The target is an archaeal OB domain-containing protein.

Target sequence: MINEYNLPYKDKYIKDLKKEDVKVAISGIIIHKEEDKLVIDDGSGNILVTLSANVGVNSFVKLYGNLLPYEEKFEIHGHFVKNLDNVDKQLYKKAMDVIINSV

Starting binder sequence: MSVKIKKGKGNIKEIEIDLSDKGKKARLRLRLDLKKKTPSVKGYSDDPNLVLEAVKLVKEALKKDFDPDQARQILVLVLDSFLGISVEEQ

The predicted pose of the binder on its target:
């Protein structure tokens, strides 16, 4: 395996996360924020993220990070986040549904 | 409306999409190097419905040559290009 940007993050719905997933991208709304914790809801579920970032509750974001086990579910060790508030949310969700569910 | 799939030199595949409807448009230029992971994507649209249509058309165009996981990654790049989203670690 070549050790060059081999892993783009895989875009996933929270409900579809599996333990073999390593680097993931989750797109959703921040529903809770503390100093270094975020909770993101993508419409299929919610997930705890450890990341200090300058994003607010109710912001639409794309969060990139490593998937980690957490009890019987998952959490994410966040690497970075992109604010998508300027993006058409309905379009993004519809397009992502086309991309993830039918390919 | 036009959808063109062009085979470039060697492992290069190009997909060109030009959509228009009632004065709105979507334009996509996608160049795929089949041996490498870094596609070149330029997308523009002023109509969300045309973006969705373009994504669906690219999805159909990729079915012949790419497995589902590869197609998903390419389609995310297509969508991000239309929406002006950049990924720092690309």
């Amino acid at each position: 395996m070549i050790n060059e940007y081999n892993l783009p993050y895989k875009d996933k719905y929270i409900k579809d996360l599996k333990k073999e997933d390593v680097k993931v991208a989750i797109s959703g709304i921040i529903i809770h924020k503390e100093e270094d914790k975020l909770v993101i809801d993508d419409g299929s579920g919610n997930i705890l993220v450890t990341l200090s970032a300058n994003v607010g509750v109710n912001s639409f974001v794309k969060l990139y990070g490593n998937l980690l086990p957490y009890e019987e579910k998952f959490e994410i060790h966040g690497h970075f986040v992109k604010n998508l508030d300027n993006v058409d949310k309905q379009l993004y969700k519809k397009a992502m549904d086309v991309i993830i569910n039918s390919v | 409306m036009s959808v063109k799939i062009k085979k470039g030199k060697g492992n290069i595949k190009e997909i060109e999409i030009d959509l228009s409807d009632k004065g709105k448009k979507a334009r996509l230029r996608l160049r795929l190097d089949l041996k490498k992971k870094t596609p070149s994507v330029k997308g523009y649209s002023d109509d969300p419905n045309l973006v969705l249509e373009a994504v669906k058309l690219v999805k159909e165009a990729l079915k012949k040559d790419f497995d589902p996981d590869q197609a998903r990654q390419i389609l995310v790049l297509v969508l991000d290009s239309f929406l002006g989203i950049s990924v720092e670690e690309q």

Every structure and every effect on binding described here comes from computational prediction, not measurement.

The first design made the changes L52Y/R72F/E89K. Binder L52 had rested against target K94 and A95, and E89 had grazed target F80. R72 had lain along target I99, I100 and V103, hydrogen bonding to the V103 backbone. Relative to the starting sequence, the variant was predicted to reduce binding, and it was dropped. The binder shifted: Y52 touched only target K94, K89 had no steady partner, and F72 reached target D11 and M96 but left V103. Losing the arginine's hydrogen bond and crowding the target helix with aromatic rings may both have contributed.

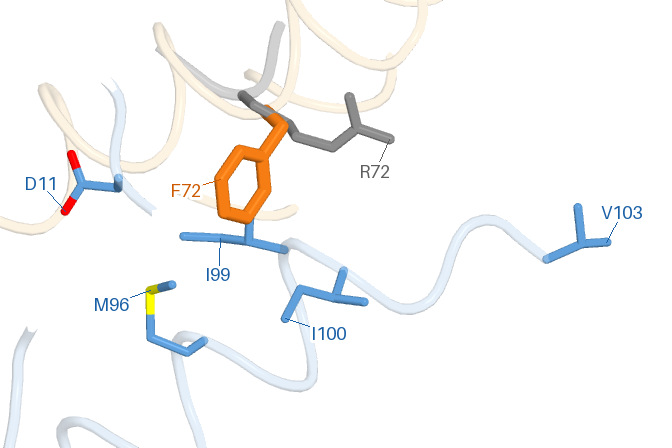
R72F with target D11, M96, I99, I100 and V103, showing the old side chain in gray, the new one in orange and the target's residues in blue. The close-ups each come from a single predicted structure, whose polar contacts are dashed; the description keeps to bonds found in a majority of the models.

The next design, E88D, shortened a binder loop residue that had only brushed target F80. Predicted binding stayed where it was, and the change was not kept. D88 skimmed target F80 and K82, so the same charge on a shorter arm probably had little to gain or lose.

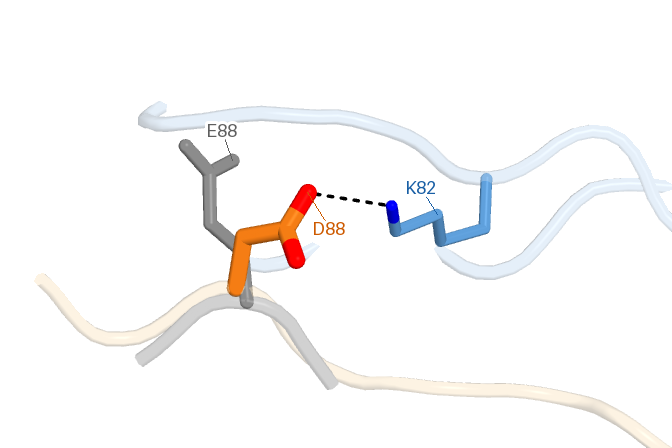
E88D beside target K82.

Q73Y replaced a residue in binder helix 2 that had no steady contact with the target. This change raised predicted affinity, and the design became the parent sequence. Y73 lay against target P8, while binder D69 formed a salt bridge with target K10, although binder R72 also came near that like charge. Aromatic rings sit well against proline, and the likely benefit was a foothold on the target's N-terminal segment.

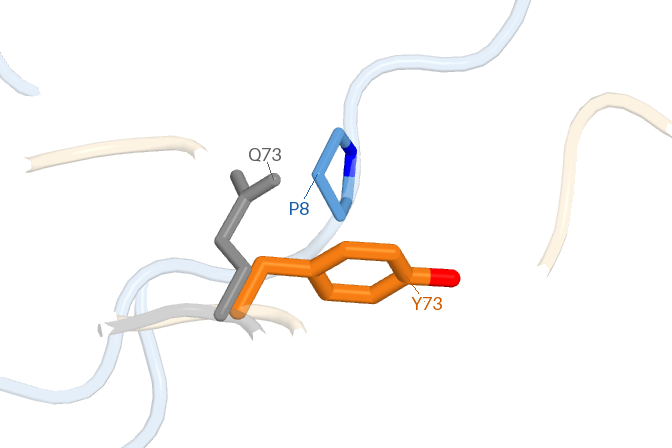
Q73Y beside target P8.

Y73N then exchanged the ring on target P8 for a small amide. Predicted binding strength seemed level with the parent sequence, which kept its tyrosine. In a shifted pose, N73 touched target Y5 and hydrogen bonded to its backbone. Binder L32 and D33 also engaged Y5, and T38 met target E4, while binder V76 left target D11. Position 73 apparently had two comparable ways to hold this segment, through ring packing or through backbone hydrogen bonding.

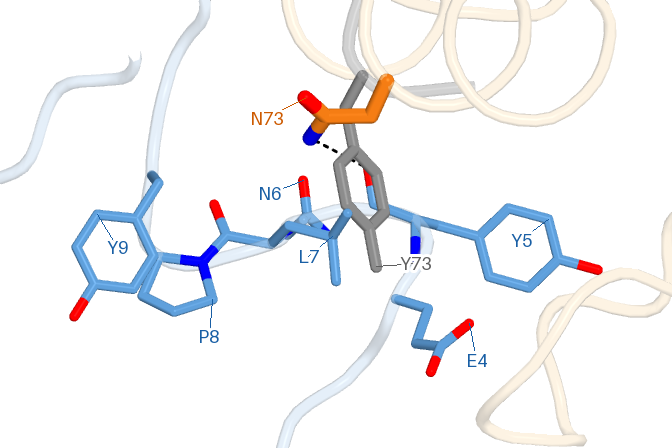
Y73N with target residues E4 through Y9.

P39A/Y73N/D80F combined that change with two others. Binder P39, in strand 4, had no steady partner, Y73 touched target P8, and D80 formed a salt bridge with target K62. Relative to the parent sequence, this design strengthened the modelled association, and all three changes were carried forward. The pose shifted, and binder A39 and K37 made backbone-to-backbone hydrogen bonds with target N3 and Y5, respectively. N73 bonded to the backbone of target Y5 and L7, binder F80 lay against target K62, and the D69 salt bridge to target K10 disappeared.

Unlike proline, alanine has a backbone NH, which plausibly let strand 4 pair with the target's N-terminal segment. Phenylalanine, for its part, can cover the hydrocarbon stretch of a lysine. Since Y73N alone had been neutral, the gain probably needed one or both of the other changes, but they were not separated.

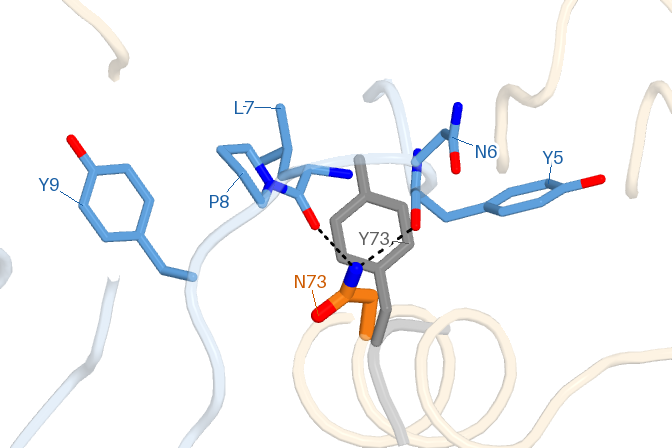
Y73N with target residues Y5 through Y9.

In I74A/L77E/E89K, the replaced binder residues had touched target Y5, N3 and F80, respectively. The variant sharply reduced predicted binding and was discarded. A74 only skimmed Y5, K89 had no steady contact, and binder T38 lost target N3, though E77 hydrogen bonded to that residue. Shrinking one hydrophobic side chain and charging another probably undermined the surface holding the N-terminal segment, although the lysine may have shared the blame.

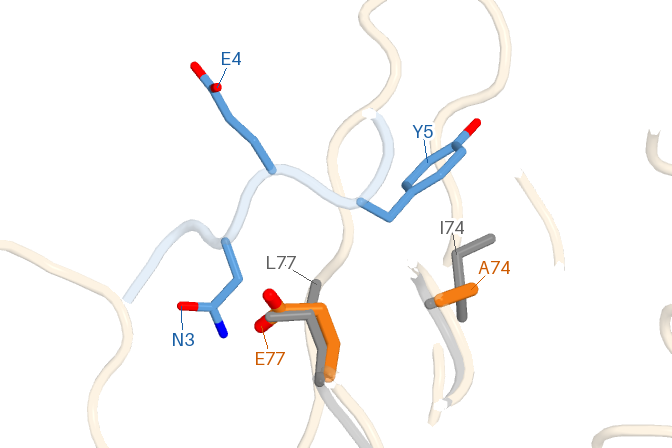
L77E and I74A with target N3, E4 and Y5.

T38E/K59F/L83F altered three separate patches. Binder T38 had contacted target I2, N3 and E4, and L83 had sat against target L91 and Y92. K59 had touched target S102 and hydrogen bonded to the V98 backbone. Predicted binding got much worse, so the parent sequence stood. E38 made only glancing contacts, and F59 could not supply the hydrogen bond. F83 added target V87, but binder V76 lost target M96 and binder I85 lost target Y92. An acid beside target E4, the missing donor and extra bulk at 83 were all plausible causes.

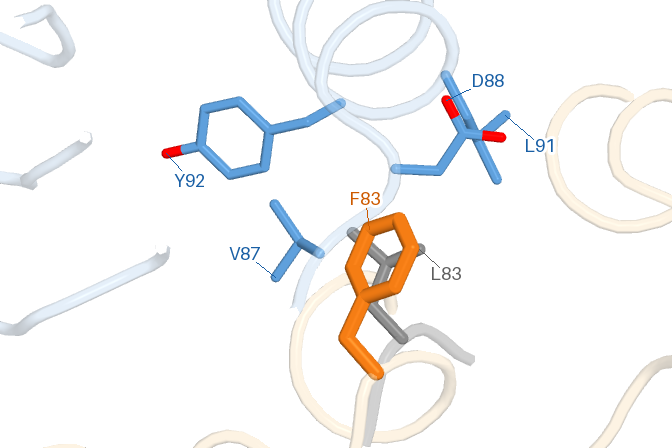
L83F with target V87, D88, L91 and Y92.

I85V trimmed a binder loop residue that had nestled among target L84, V87 and Y92. It left predicted affinity about unchanged and was not adopted. V85 had no steady contact, but binder L79 picked up target M96 and binder L83 picked up target V87, perhaps making up the difference.

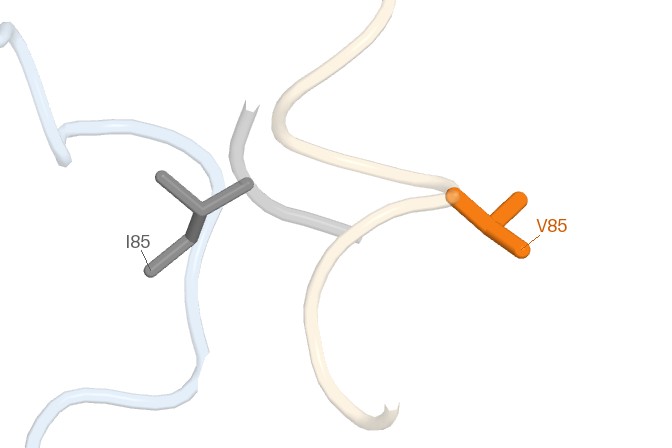
I85V, with the old binder laid onto the new pose and no target residue near enough to be drawn.

The L34K/A39V design changed binder L34, which had grazed target Y5, and A39, which paired with the backbone of target N3. Its computed binding strength seemed on a par with the parent sequence, and neither change was retained. K34 remained peripheral, while V39 kept the backbone bond and added contact with target N3 and Y5. The added contact brought no evident benefit, suggesting that the backbone was what counted at 39.

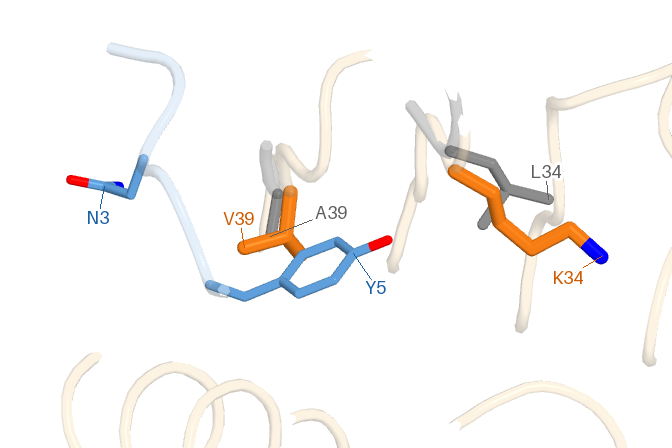
A39V and L34K with target N3 and Y5.

L75M/V87E replaced binder L75, which lay on target I99, and binder V87, which touched target M1 and N3. The pair did not appreciably alter the predicted association and was set aside. M75 still covered I99, as a flexible hydrophobic residue could be expected to. E87 only brushed target N3 and K82, hinting that the valine's contacts were dispensable.

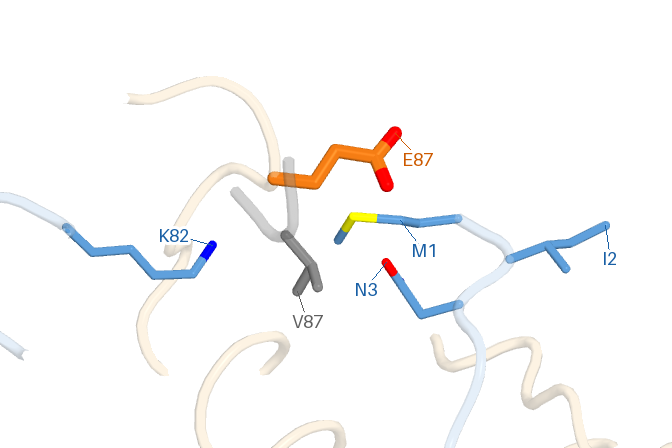
V87E with target M1, I2, N3 and K82.

E89S removed a binder glutamate that had leaned on target F80. It did essentially nothing to predicted binding, and the parent sequence was retained. S89 had no steady partner, while binder D69 regained its salt bridge with target K10. This end of the binder seemed to carry little of the load.

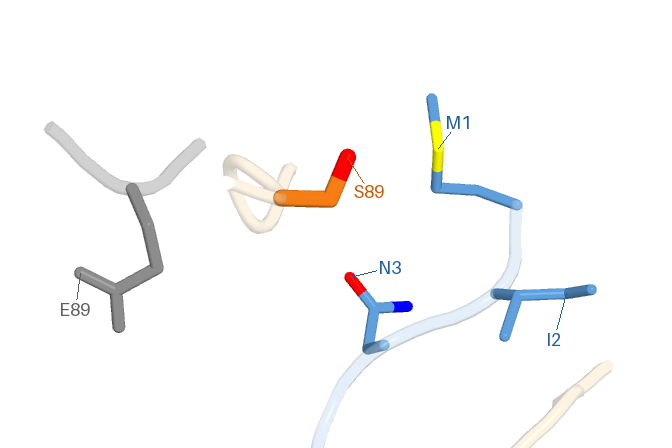
E89S with target M1, I2 and N3, the old binder laid onto the new pose.

In K37N/L52I, binder K37 had paired with the backbone of target Y5 and touched Y5 and N6, while L52 had contacted target L91, K94 and A95. Modelled binding stayed about where it was, and the design was not taken forward. N37 preserved the pairing and added a hydrogen bond to Y5, and I52 kept the leucine's partners. Both changes probably conserved what mattered: a strand backbone at 37 and an aliphatic side chain at 52.

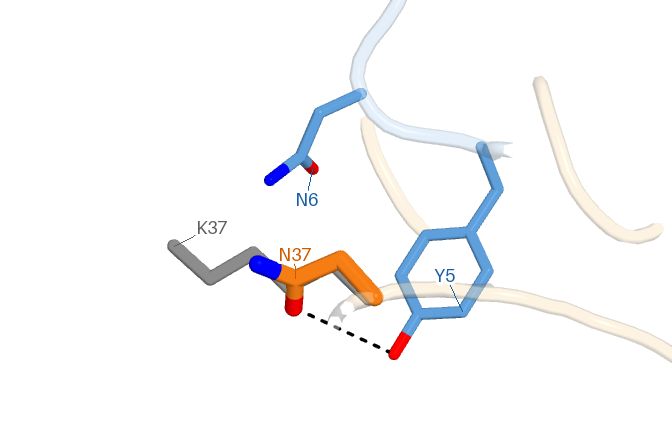
K37N with target Y5 and N6.

K37Q/F66W/E88R changed that same binder lysine, along with F66, which touched target Y5, and E88, which had a backbone hydrogen bond with target K82. These changes kept predicted affinity about the same and were not adopted. Q37 held the pairing and hydrogen bonded to target N6, W66 stayed on Y5, and R88 merely grazed K82. Again the side chain at 37 looked negotiable, and position 66 apparently had room for a larger ring.

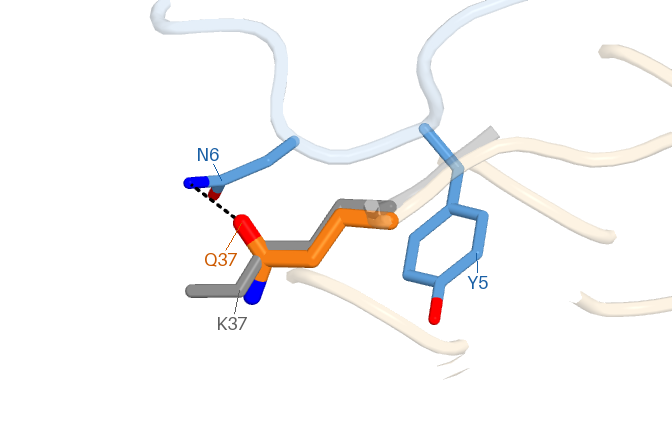
K37Q with target Y5 and N6.

T38Y/V76Y/L77Q replaced binder T38, on target I2, N3 and E4, together with V76, on target M96 and I99, and L77, on target N3. Predicted binding strength seemed far lower than for the parent sequence, and the design was rejected. Y38 lost I2, Y76 left the target helix for K62, and binder L83 and I85 both lost target Y92. Q77 hydrogen bonded to the backbone of target N3 and E4. Tyrosine may have been too large for the valine's site, and this was another steep loss involving a polar residue at 77, but neither change was isolated.

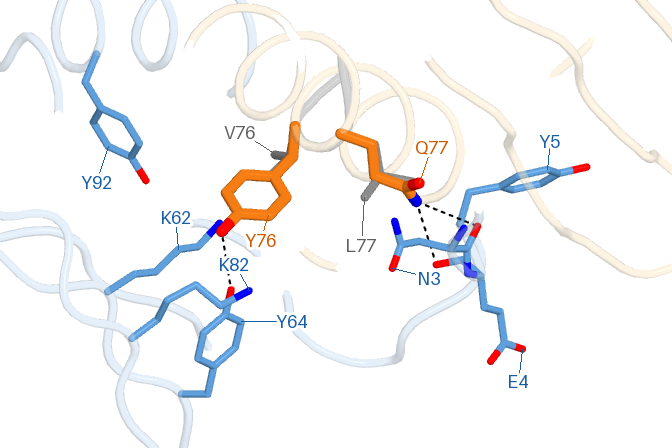
V76Y and L77Q with target N3, E4, Y5, K62, Y64, K82 and Y92.

N73E/L75F/E88V removed binder N73, which bonded to the backbone of target Y5 and L7, L75, which covered target I99, and E88, whose backbone bond was with target K82. Relative to the parent sequence, it greatly weakened the predicted association and was dropped. The variant could not be placed reliably on the target, so no contacts were available to explain the loss. On chemistry alone, glutamate cannot donate hydrogen bonds as asparagine does, and phenylalanine may have crowded a site where leucine and methionine fitted.

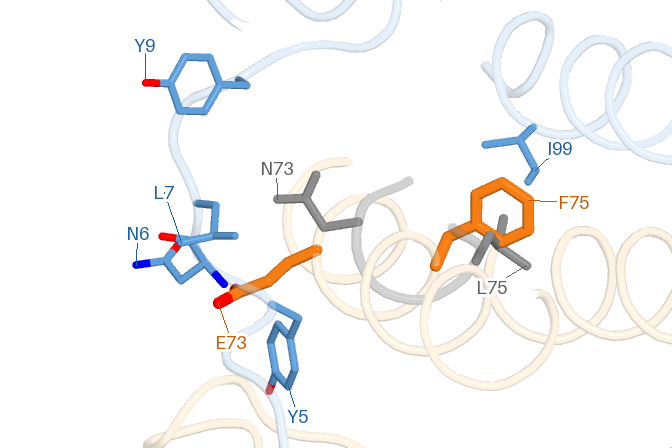
N73E and L75F with target Y5, N6, L7, Y9 and I99, the variant laid onto the earlier design's pose.

L34K/V87P changed two binder loop residues: L34, at the fringe of target Y5, and V87, against target M1 and N3. The variant improved predicted binding and became the parent sequence. K34 still only grazed Y5, and P87 touched only N3, so their contacts did not explain the gain. L34K had already appeared in a neutral design, which pointed tentatively to position 87, where proline may have restrained the loop.

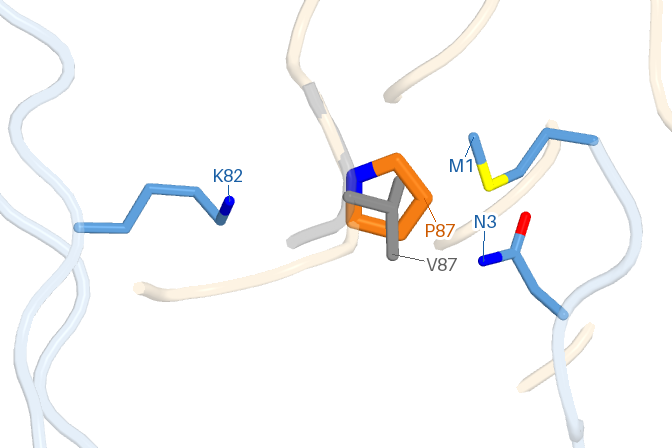
V87P with target M1, N3 and K82.

K34R/P87A/E89A followed. Binder K34 had brushed target Y5, P87 had touched target N3, and E89 had by now settled against target F80 and K82, forming a salt bridge with the latter. Predicted binding stayed level, and the parent sequence was kept. R34 remained marginal, A87 held N3, and A89 lost the salt bridge. Neither that bridge nor proline's rigidity therefore looked essential, and a compact residue at 87 may have been enough.

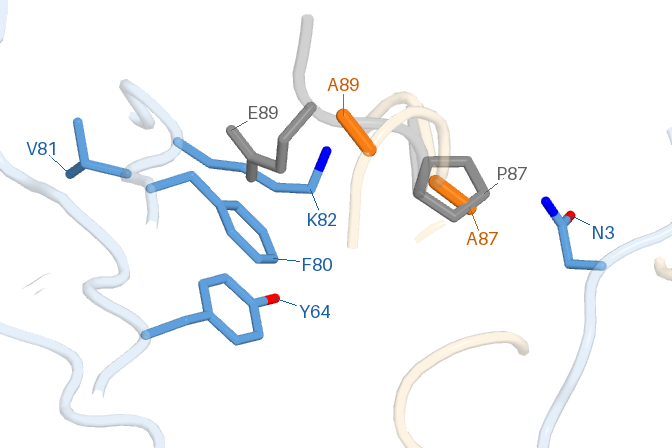
E89A and P87A with target N3, Y64, F80, V81 and K82.

A39F put a ring on the binder residue paired with the backbone of target N3. It lowered predicted affinity and was rejected. F39 kept the backbone bond and touched target N3 and E4, but binder Q70 and N73 lost their packing with target Y5, and binder L77 lost N3. Where alanine and valine had fitted, phenylalanine probably pushed the N-terminal segment away from helix 2.

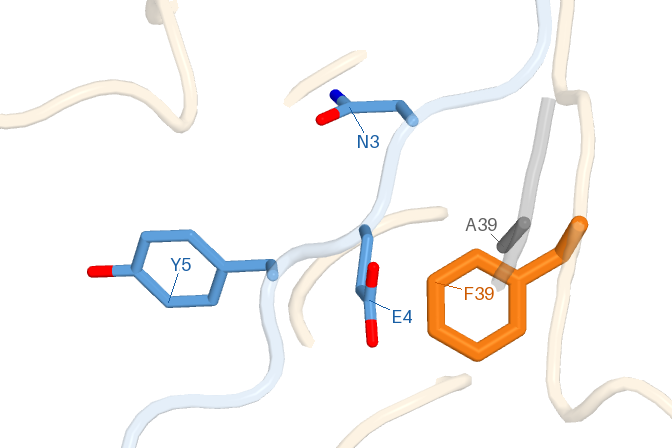
A39F with target N3, E4 and Y5.

I74V shortened a binder residue lying against target Y5. Predicted binding strength seemed comparable to the parent sequence, so isoleucine stayed. V74 still reached Y5, which the alanine tried earlier had hardly done, suggesting that a branched aliphatic side chain sufficed.

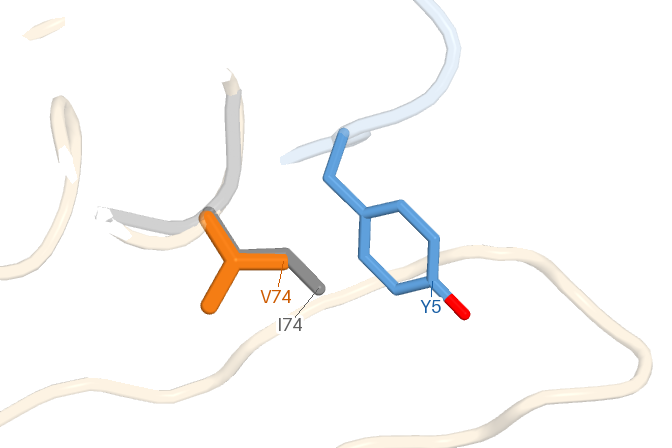
I74V beside target Y5.

The best design overall carried L34K/P39A/Q73N/D80F/V87P. It was predicted to bind far better than the starting binder, with a confidently modelled interface.

Final binder sequence: MSVKIKKGKGNIKEIEIDLSDKGKKARLRLRLDKKKKTASVKGYSDDPNLVLEAVKLVKEALKKDFDPDQARNILVLVLFSFLGISPEEQ

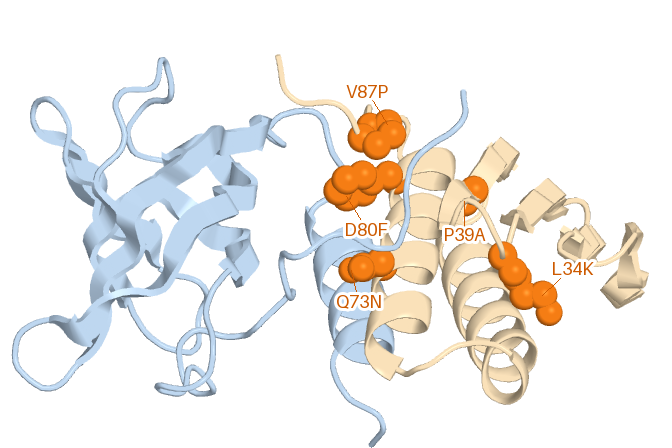
The whole final complex, with the target in pale blue, the binder in pale orange and the side chains that differ from the start as orange spheres.

The predictions favored a binder that held two parts of this target at once. One was the N-terminal segment, paired backbone to backbone with binder residues 37 and 39. Position 37 accepted lysine, asparagine or glutamine, while 39 suited alanine or valine, and the best design kept threonine between them. Binder L32, F66, Q70, I74 and L77 gathered around target Y5, and N73 hydrogen bonded to the backbone of target Y5 and L7.

The other was the target helix from L91 to I99, covered by mostly aliphatic side chains at binder positions 51, 52, 55, 75, 76, 79 and 83, with binder K59 hydrogen bonding to the backbone at its end. Binder F80 lay over target K62 and K82. The binder's C-terminal loop was more forgiving, though the best-ranked designs had proline or alanine at 87.

The predictions argued most directly against phenylalanine at binder position 39. Less certainly, because these changes came in groups, they also disfavored aromatics at 38, 52, 59, 72, 75, 76 and 83, glutamate at 38 or 73, alanine at 74, polar residues at 77 and lysine at 89. Extra hydrogen bonds from position 77 did not rescue designs that had lost hydrophobic packing.